How does a small protein grip a surface built mostly from helices, where greasy side chains lie among charged and polar ones? It has to cover the former without cutting the latter off from water or a partner. Here the surface belongs to the cadmium efflux system accessory protein from Bacilli, and the design is a 66-residue minibinder with three helices.

Target sequence: MDQDKTPLLDDKTIQKVSKLFKVISDPTRIAILYLLENQELNVGTIAKLMEMEQSAVSHQLKILKTARLVKSRSAGKSRLYSQMDDHVYSILNQGLVHTEEEKNETNTETPTVKEKTKKTAYAKP

Starting binder: PPPDFDPTPEDLKNPEALEALERRFESILEEARRMPPSPLRDRMIRFSKLALEVTRALLEAARKAQ

Predicted structure:
Amino acid sequence: MDQDKTPLLDDKTIQKVSKLFKVISDPTRIAILYLLENQELNVGTIAKLMEMEQSAVSHQLKILKTARLVKSRSAGKSRLYSQMDDHVYSILNQGLVHTEEEKNETNTETPTVKEKTKKTAYAKP
Amino acid sequence: PPPDFDPTPEDLKNPEALEALERRFESILEEARRMPPSPLRDRMIRFSKLALEVTRALLEAARKAQ
């Protein structure tokens, strides 16, 4: 009856959350991920925007690429970086959905906000 | 020795490691709240809040598994 309590997260999701936490616990990596949201940029442009040396940005991009949070492609003489599709928020939401289900079961001191809405419908001419 | 904030999948089941992660994300959230308004600031706040919610739920689950 209560035997269908599965582990909070499966192994695949835990591995993704672990890699994501490594990235988002570093403000510099968060900023780089933000810059790559819905656009492609090369190292030089990222370095200018971050006010960092190109070598430092390349190092961060390598970490992000190894974690599979960014990807790159060749475009003429440049290498363009972008986010992997919908990764950051999707991973966090997957973890949040699982944990939210567990949290709702415990019913800890539910703060009852007064959300009583009266709908009084009057016929108007 | 490896960096302090390189959590492994095992760390996400360990209450002590999760408590350290919670403190880290709380610090990032506090720092982000002191930033001037910007889209980057909004992203950092949003990421940190979501990460905190996940971390705290993982911590609760890890404590119950003991």

Every structure and outcome here is computed, not measured, with effects judged from the modelled interface. Each variant mutates the current lead, initially the starting binder, and is compared with it.

How would you characterise the impact of Phe25Pro/Glu53Ala on the bound state?

Prediction: It is greatly destabilised. In the binder's second helix, Phe25 rests against target Phe21, Ile24 and Ser25, while Glu53 in the third meets target Leu96. The variant cannot be placed reliably, so its contacts are unknown. Proline removes an aromatic ring and may also distort the helix.

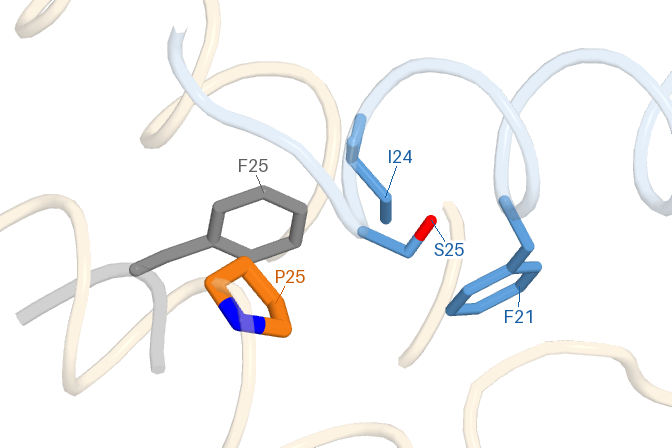
Phe25Pro, with the old side chain in gray, the new one in orange, and target Phe21, Ile24 and Ser25 in blue. These views use one predicted model apiece and draw its polar contacts as dashes; the text follows the consensus of the predictions, so the two can differ.

Is Arg43Asn/Arg46Pro deleterious to binding?

Prediction: Yes, it is deleterious. In the third helix, Arg43 forms a salt bridge with target Glu37, whereas the short, neutral asparagine only touches target Tyr34. Pro46 gives up arginine's contact with target Tyr89 and lacks the backbone hydrogen that helices rely on. Either mutation could be responsible.

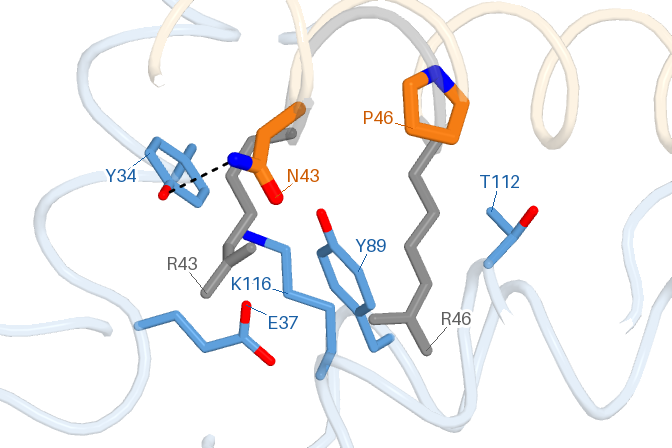
Arg43Asn/Arg46Pro with target Tyr34, Glu37 and Tyr89.

True or false: Leu40Glu/Phe47Trp makes the design a weaker binder.

Prediction: True, it becomes weaker. Leu40 covers target Ala31 and Tyr34, but glutamate finds no lasting partner. Phe47 sits against target Ile30, Val88 and Tyr89, while tryptophan meets Leu33 instead. The binder shifts, losing contacts with target Thr99 and Leu9. Added charge and bulk probably suit this nonpolar patch poorly.

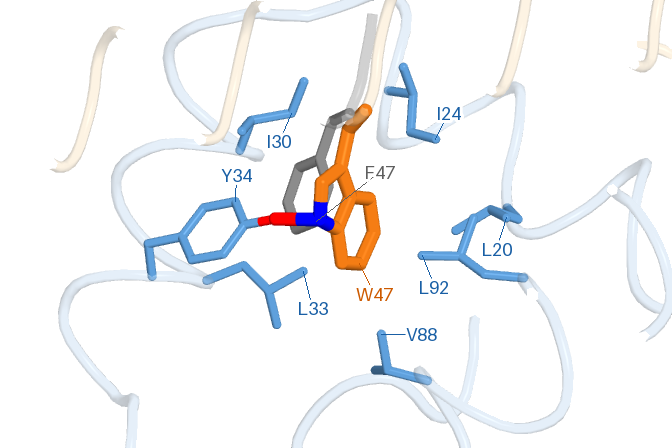
Phe47Trp with target Ile30, Leu33 and Val88.

What happens to affinity when Phe47Leu/Leu50Met is introduced?

Prediction: Affinity rises sharply, and this becomes the current lead. Both third-helix positions keep their target partners: Ile30, Val88 and Tyr89 for residue 47, and Tyr89 and Leu92 for residue 50. Elsewhere, binder Ile28 gains target Pro27, and a backbone hydrogen bond to target Ser18 disappears. The new side chains may fit more comfortably, though the contacts alone do not explain so large a gain.

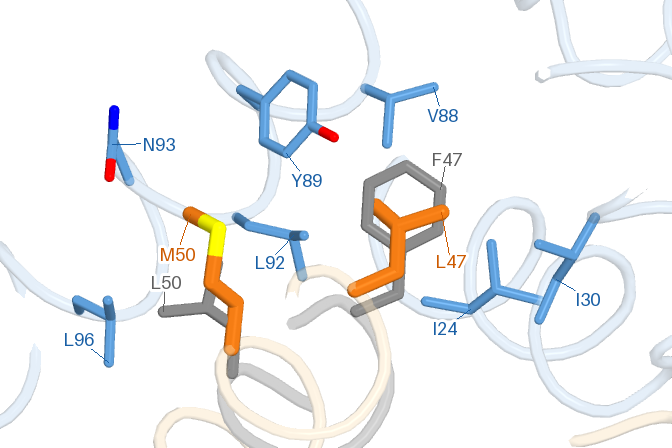
Phe47Leu/Leu50Met with target Ile30, Val88, Tyr89 and Leu92.

Does Lys13Arg/Met50Arg do anything to binding at all?

Prediction: Yes, it weakens it. In the first helix, residue 13 trades contact with target Ile14 for a salt bridge to Asp11 and a hydrogen bond to the Leu9 backbone. Arg50 keeps target Leu92, adds Leu96 and hydrogen-bonds to Asn93, but both it and binder Arg46 lose target Tyr89. The new polar bonds may not repay the lost packing.

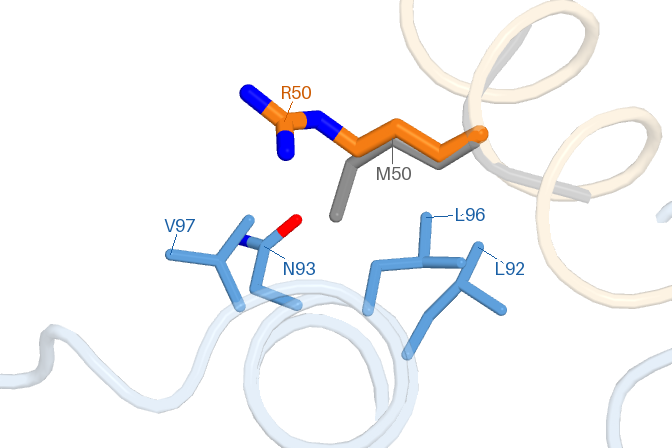
Met50Arg with target Leu92, Asn93 and Leu96, the old binder overlaid on the new pose.

How does Arg43Tyr/Met50Arg affect the bound state?

Prediction: It is stabilised, and this variant takes over as the current lead. Arg43 touches target Tyr34 and Glu37. Tyrosine sacrifices the salt bridge but keeps both neighbours, adds target Ile30 and Leu33, and hydrogen-bonds to Gln83. Arg50 retains only target Leu92. A ring with a polar tip plausibly suits this mixed patch, although the two mutations are not tested separately.

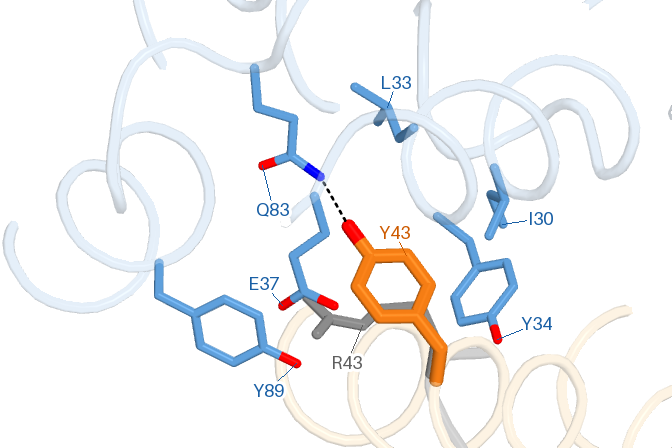
Arg43Tyr with target Ile30, Leu33, Tyr34, Glu37 and Gln83.

Is Tyr43Lys/Arg50Ser deleterious to binding?

Prediction: Yes, binding suffers. Lysine restores the salt bridge to target Glu37 but abandons Ile30, Leu33 and Gln83, while Ser50 still touches target Leu92. This suggests that a charge pair is worth less here than tyrosine's packing and hydrogen bond.

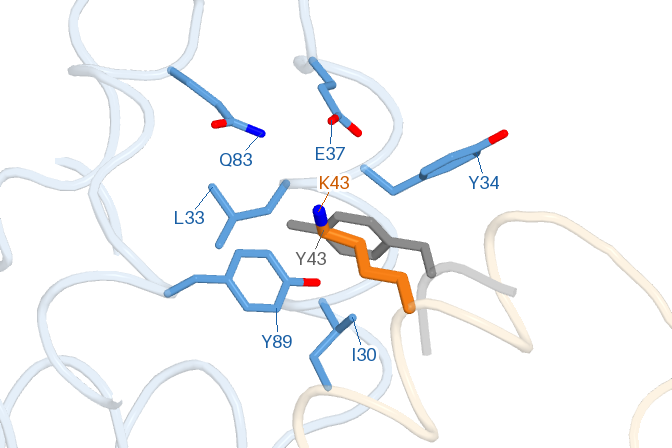
Tyr43Lys with target Leu33, Tyr34, Glu37 and Gln83.

True or false: Lys13Arg/Leu21Ile weakens binding.

Prediction: False; binding barely shifts, and the current lead stays. Arg13 again exchanges target Ile14 for bonds to Asp11 and the Leu9 backbone. In the second helix, Ile21 meets target Phe21 as leucine does. Binder Asp4 loses its salt bridge to target Arg29, so gains and losses may cancel.

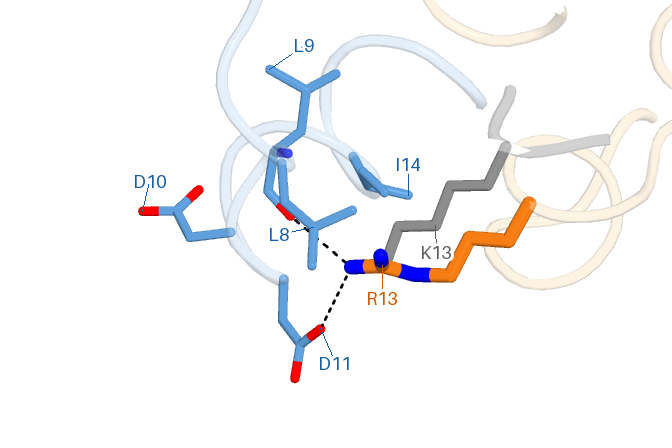
Lys13Arg with target Leu9, Asp11 and Ile14.

What happens to affinity with Pro39Arg/Glu53Val?

Prediction: Affinity holds steady. Near the start of the third helix, arginine preserves proline's contact with target Tyr34. Valine rests on target Leu96, which Glu53 only grazes, but binder Leu47 loses target Ile24 and Ile30, perhaps offsetting any benefit.

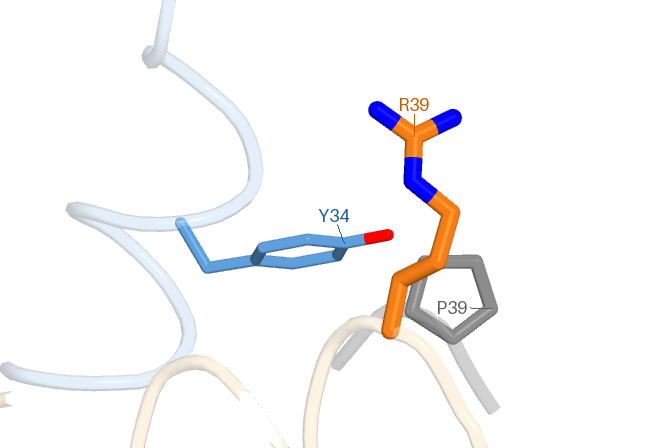
Pro39Arg beside target Tyr34.

Does Pro7Glu/Glu53Val do anything to binding?

Prediction: Yes, it weakens it severely. Pro7, in the binder's opening loop, lies against target Phe21 and Lys22. Glutamate holds neither, and neighbouring binder Asp6 loses its salt bridge to target Lys22. Val53 meets target Leu96 as in the previous, neutral variant, making the loop mutation the likelier cause.

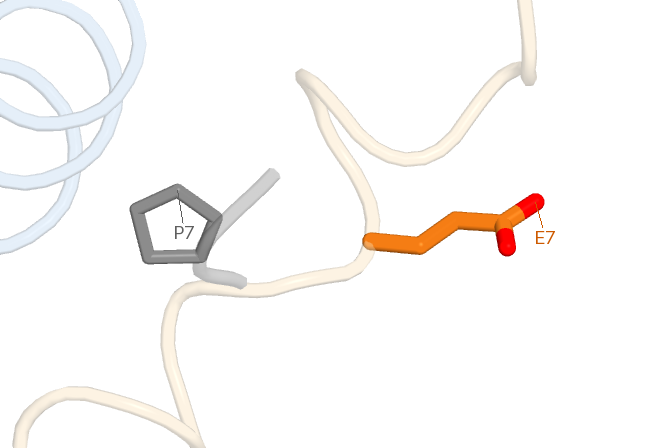
Pro7Glu, the old binder overlaid on the new pose, with no target residue near enough to draw.

How would you characterise the impact of Pro39Glu/Val54Ala on the bound state?

Prediction: It is essentially unaltered. Glu39 keeps target Tyr34 and comes near the like-charged target Glu115. Alanine at 54 loses target Leu92 but still reaches Phe21 and Leu96, which may be enough nonpolar contact at this spot.

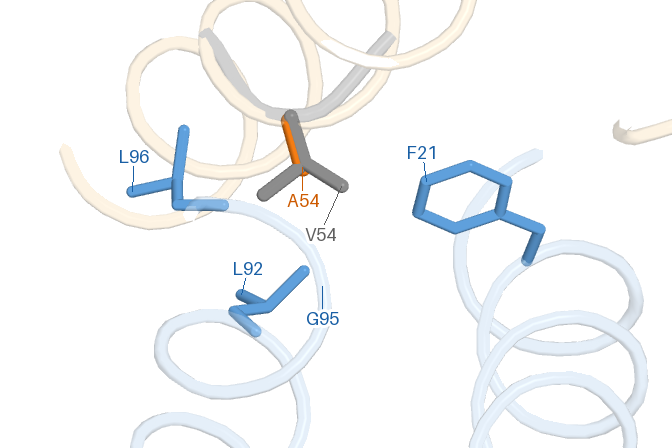
Val54Ala with target Phe21, Leu92 and Leu96, the old binder overlaid on the new pose.

Is Glu60Gln/Ala61Gln deleterious to binding?

Prediction: No, it is neutral. Both sit late in the third helix. Residue 60 has no stable target partner in either form, and Gln61 brushes target Pro7 and Leu8 where alanine rests on Leu8. This edge seems to have room for glutamine.

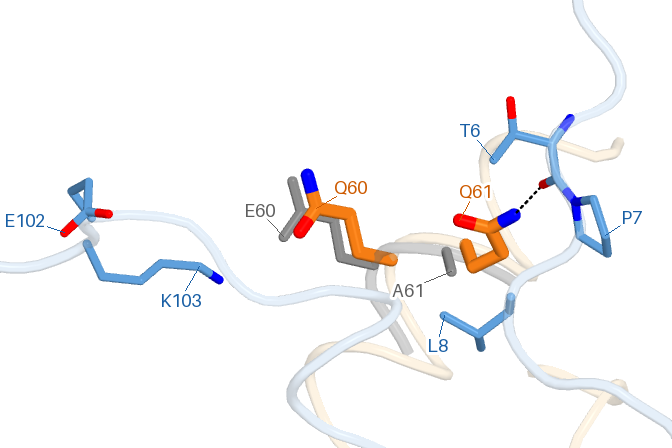
Glu60Gln/Ala61Gln with target Pro7, Leu8 and Lys103.

True or false: Leu40Pro/Ala62Phe makes for a weaker binder.

Prediction: True, it becomes much weaker. Proline keeps target Tyr34 but loses Ala31, and farther along the helix Leu47 loses target Ile24 and Ile30. Residue 62 makes no lasting target contact before or after, so disturbed packing around position 40 is the more plausible explanation.

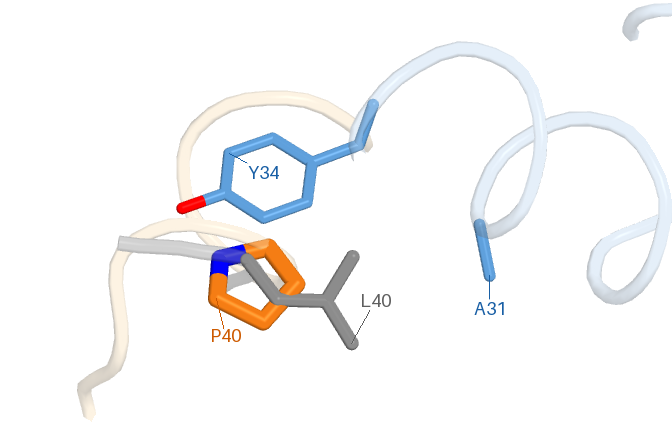
Leu40Pro with target Ala31 and Tyr34.

What happens to affinity when Leu47Phe/Ala61Arg is introduced?

Prediction: Affinity falls steeply. Phenylalanine keeps target Ile24, Ile30 and Tyr89 but loses Val88. Arg61 leaves target Leu8 and only skims its neighbours. Together with the earlier gain on introducing Leu47, this suggests that leucine fits better than a flat ring, though Arg61 may share the blame.

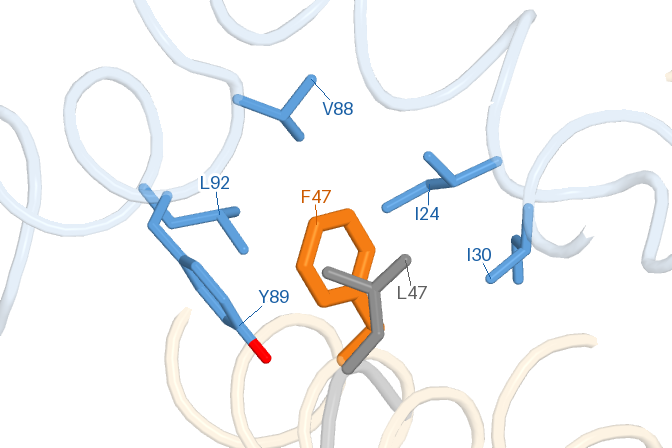
Leu47Phe with target Ile24, Ile30, Val88 and Tyr89.

Does Tyr43His/Arg46Met change binding at all?

Prediction: Yes, it weakens it. Histidine keeps target Tyr34 and hydrogen-bonds to Tyr89, but loses Ile30, Leu33, Glu37 and Gln83. Met46 sits more firmly on target Tyr89 than arginine does, apparently without making up for the smaller ring at 43.

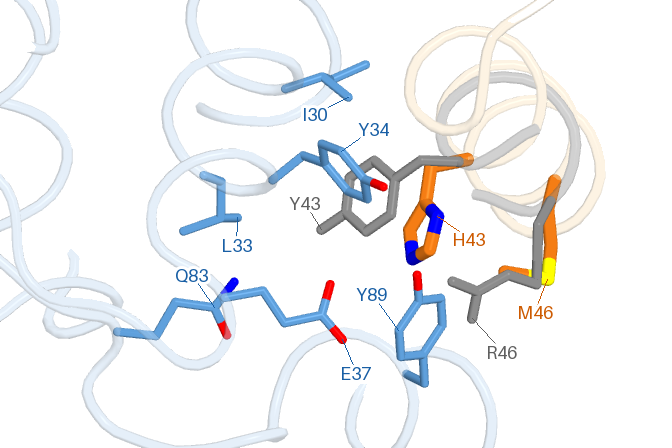
Tyr43His/Arg46Met with target Tyr34, Gln83 and Tyr89.

How does Pro9Ile/Ala51Ser affect the bound state?

Prediction: It is destabilised. In the first helix, isoleucine keeps proline's contacts with target Ile14 and Gln15 but loses Ser18. Ser51, like alanine, lies just within reach of target Phe21, Ile24 and Leu92. A hydroxyl may be costly in such greasy surroundings, as may the loss of proline's rigidity.

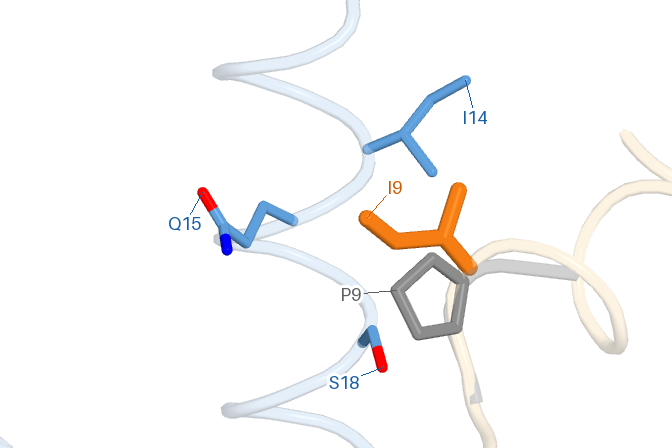
Pro9Ile with target Ile14, Gln15 and Ser18.

Is Glu53Asp/Ala57Asp deleterious to binding?

Prediction: No, it is neutral. Two glancing contacts become firmer, with Asp53 against target Leu96 and Asp57 hydrogen-bonded to target Thr99. Binder Leu47 meanwhile loses target Ile24 and Ile30, which may balance the account.

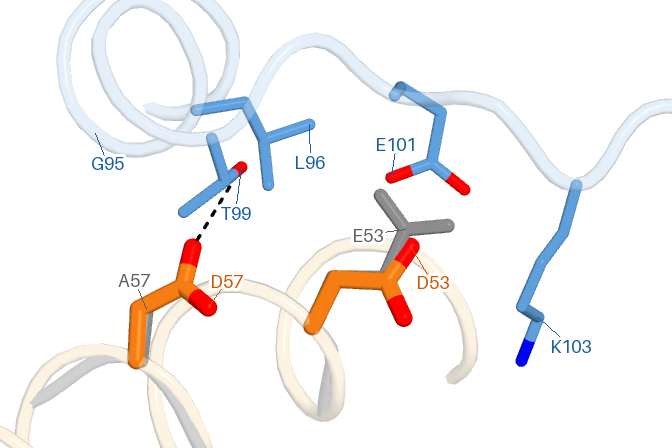
Glu53Asp/Ala57Asp with target Leu96 and Thr99, the old binder overlaid on the new pose.

True or false: Tyr43Arg/Arg50Val weakens binding.

Prediction: True, and by a wide margin. Of tyrosine's target partners, arginine keeps only Tyr34, and this time it forms no salt bridge. Residue 50 moves from target Leu92 to Leu96. The loss again points to Tyr43, with valine's share unresolved.

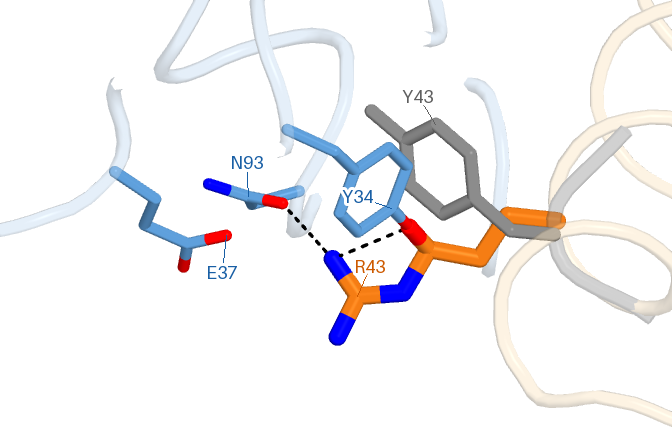
Tyr43Arg with target Tyr34, Glu37 and Asn93.

What happens to affinity with Phe25Ala/Leu47Ile?

Prediction: Affinity drops sharply. Alanine loses the ring's hold on target Phe21, Ile24 and Ser25. Isoleucine, leucine's size but branched nearer the backbone, keeps target Ile24 and loses Ile30, Val88 and Tyr89. Two nonpolar patches erode together, so their costs cannot be separated.

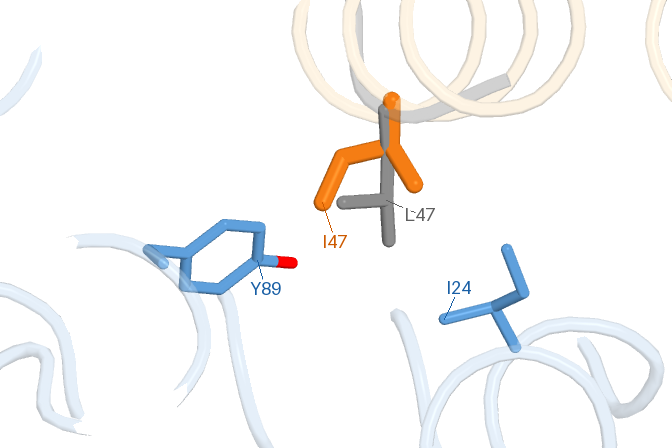
Leu47Ile with target Ile24 and Tyr89, the old binder overlaid on the new pose.

The best design overall carries Arg43Tyr/Phe47Leu/Leu50Arg. It is predicted to bind far better than the starting binder, and its interface is modelled with confidence.

Final sequence: PPPDFDPTPEDLKNPEALEALERRFESILEEARRMPPSPLRDYMIRLSKRALEVTRALLEAARKAQ

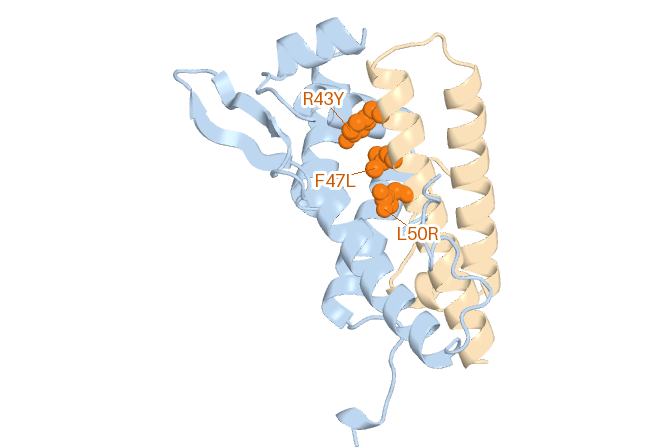
The final complex, with the target in pale blue, the binder in pale orange and the side chains that differ from the start as orange spheres.

So what does this target want? Because mutations come in pairs, the preferences at single positions are inferences. The predictions favour leucine at binder position 47, nestled among target Ile24, Ile30, Val88 and Tyr89, and tyrosine at 43, covering target Ile30, Leu33 and Tyr34 while hydrogen-bonding to Gln83. They also favour keeping the binder's nonpolar supports: Phe25 and Pro7 around target Phe21, and Leu40 over target Ala31 and Tyr34. Binder Arg50 is carried along without evidence of a benefit of its own.

Binder positions 39, 53, 57 and 60 appear more forgiving, and extra polar bonds at the edges bring no clear predicted gain. The changes to avoid are aromatic rings or isoleucine at 47, a charged or smaller polar residue in place of Tyr43, glutamate at 7 or 40, and proline at helical positions 25, 40 and 46.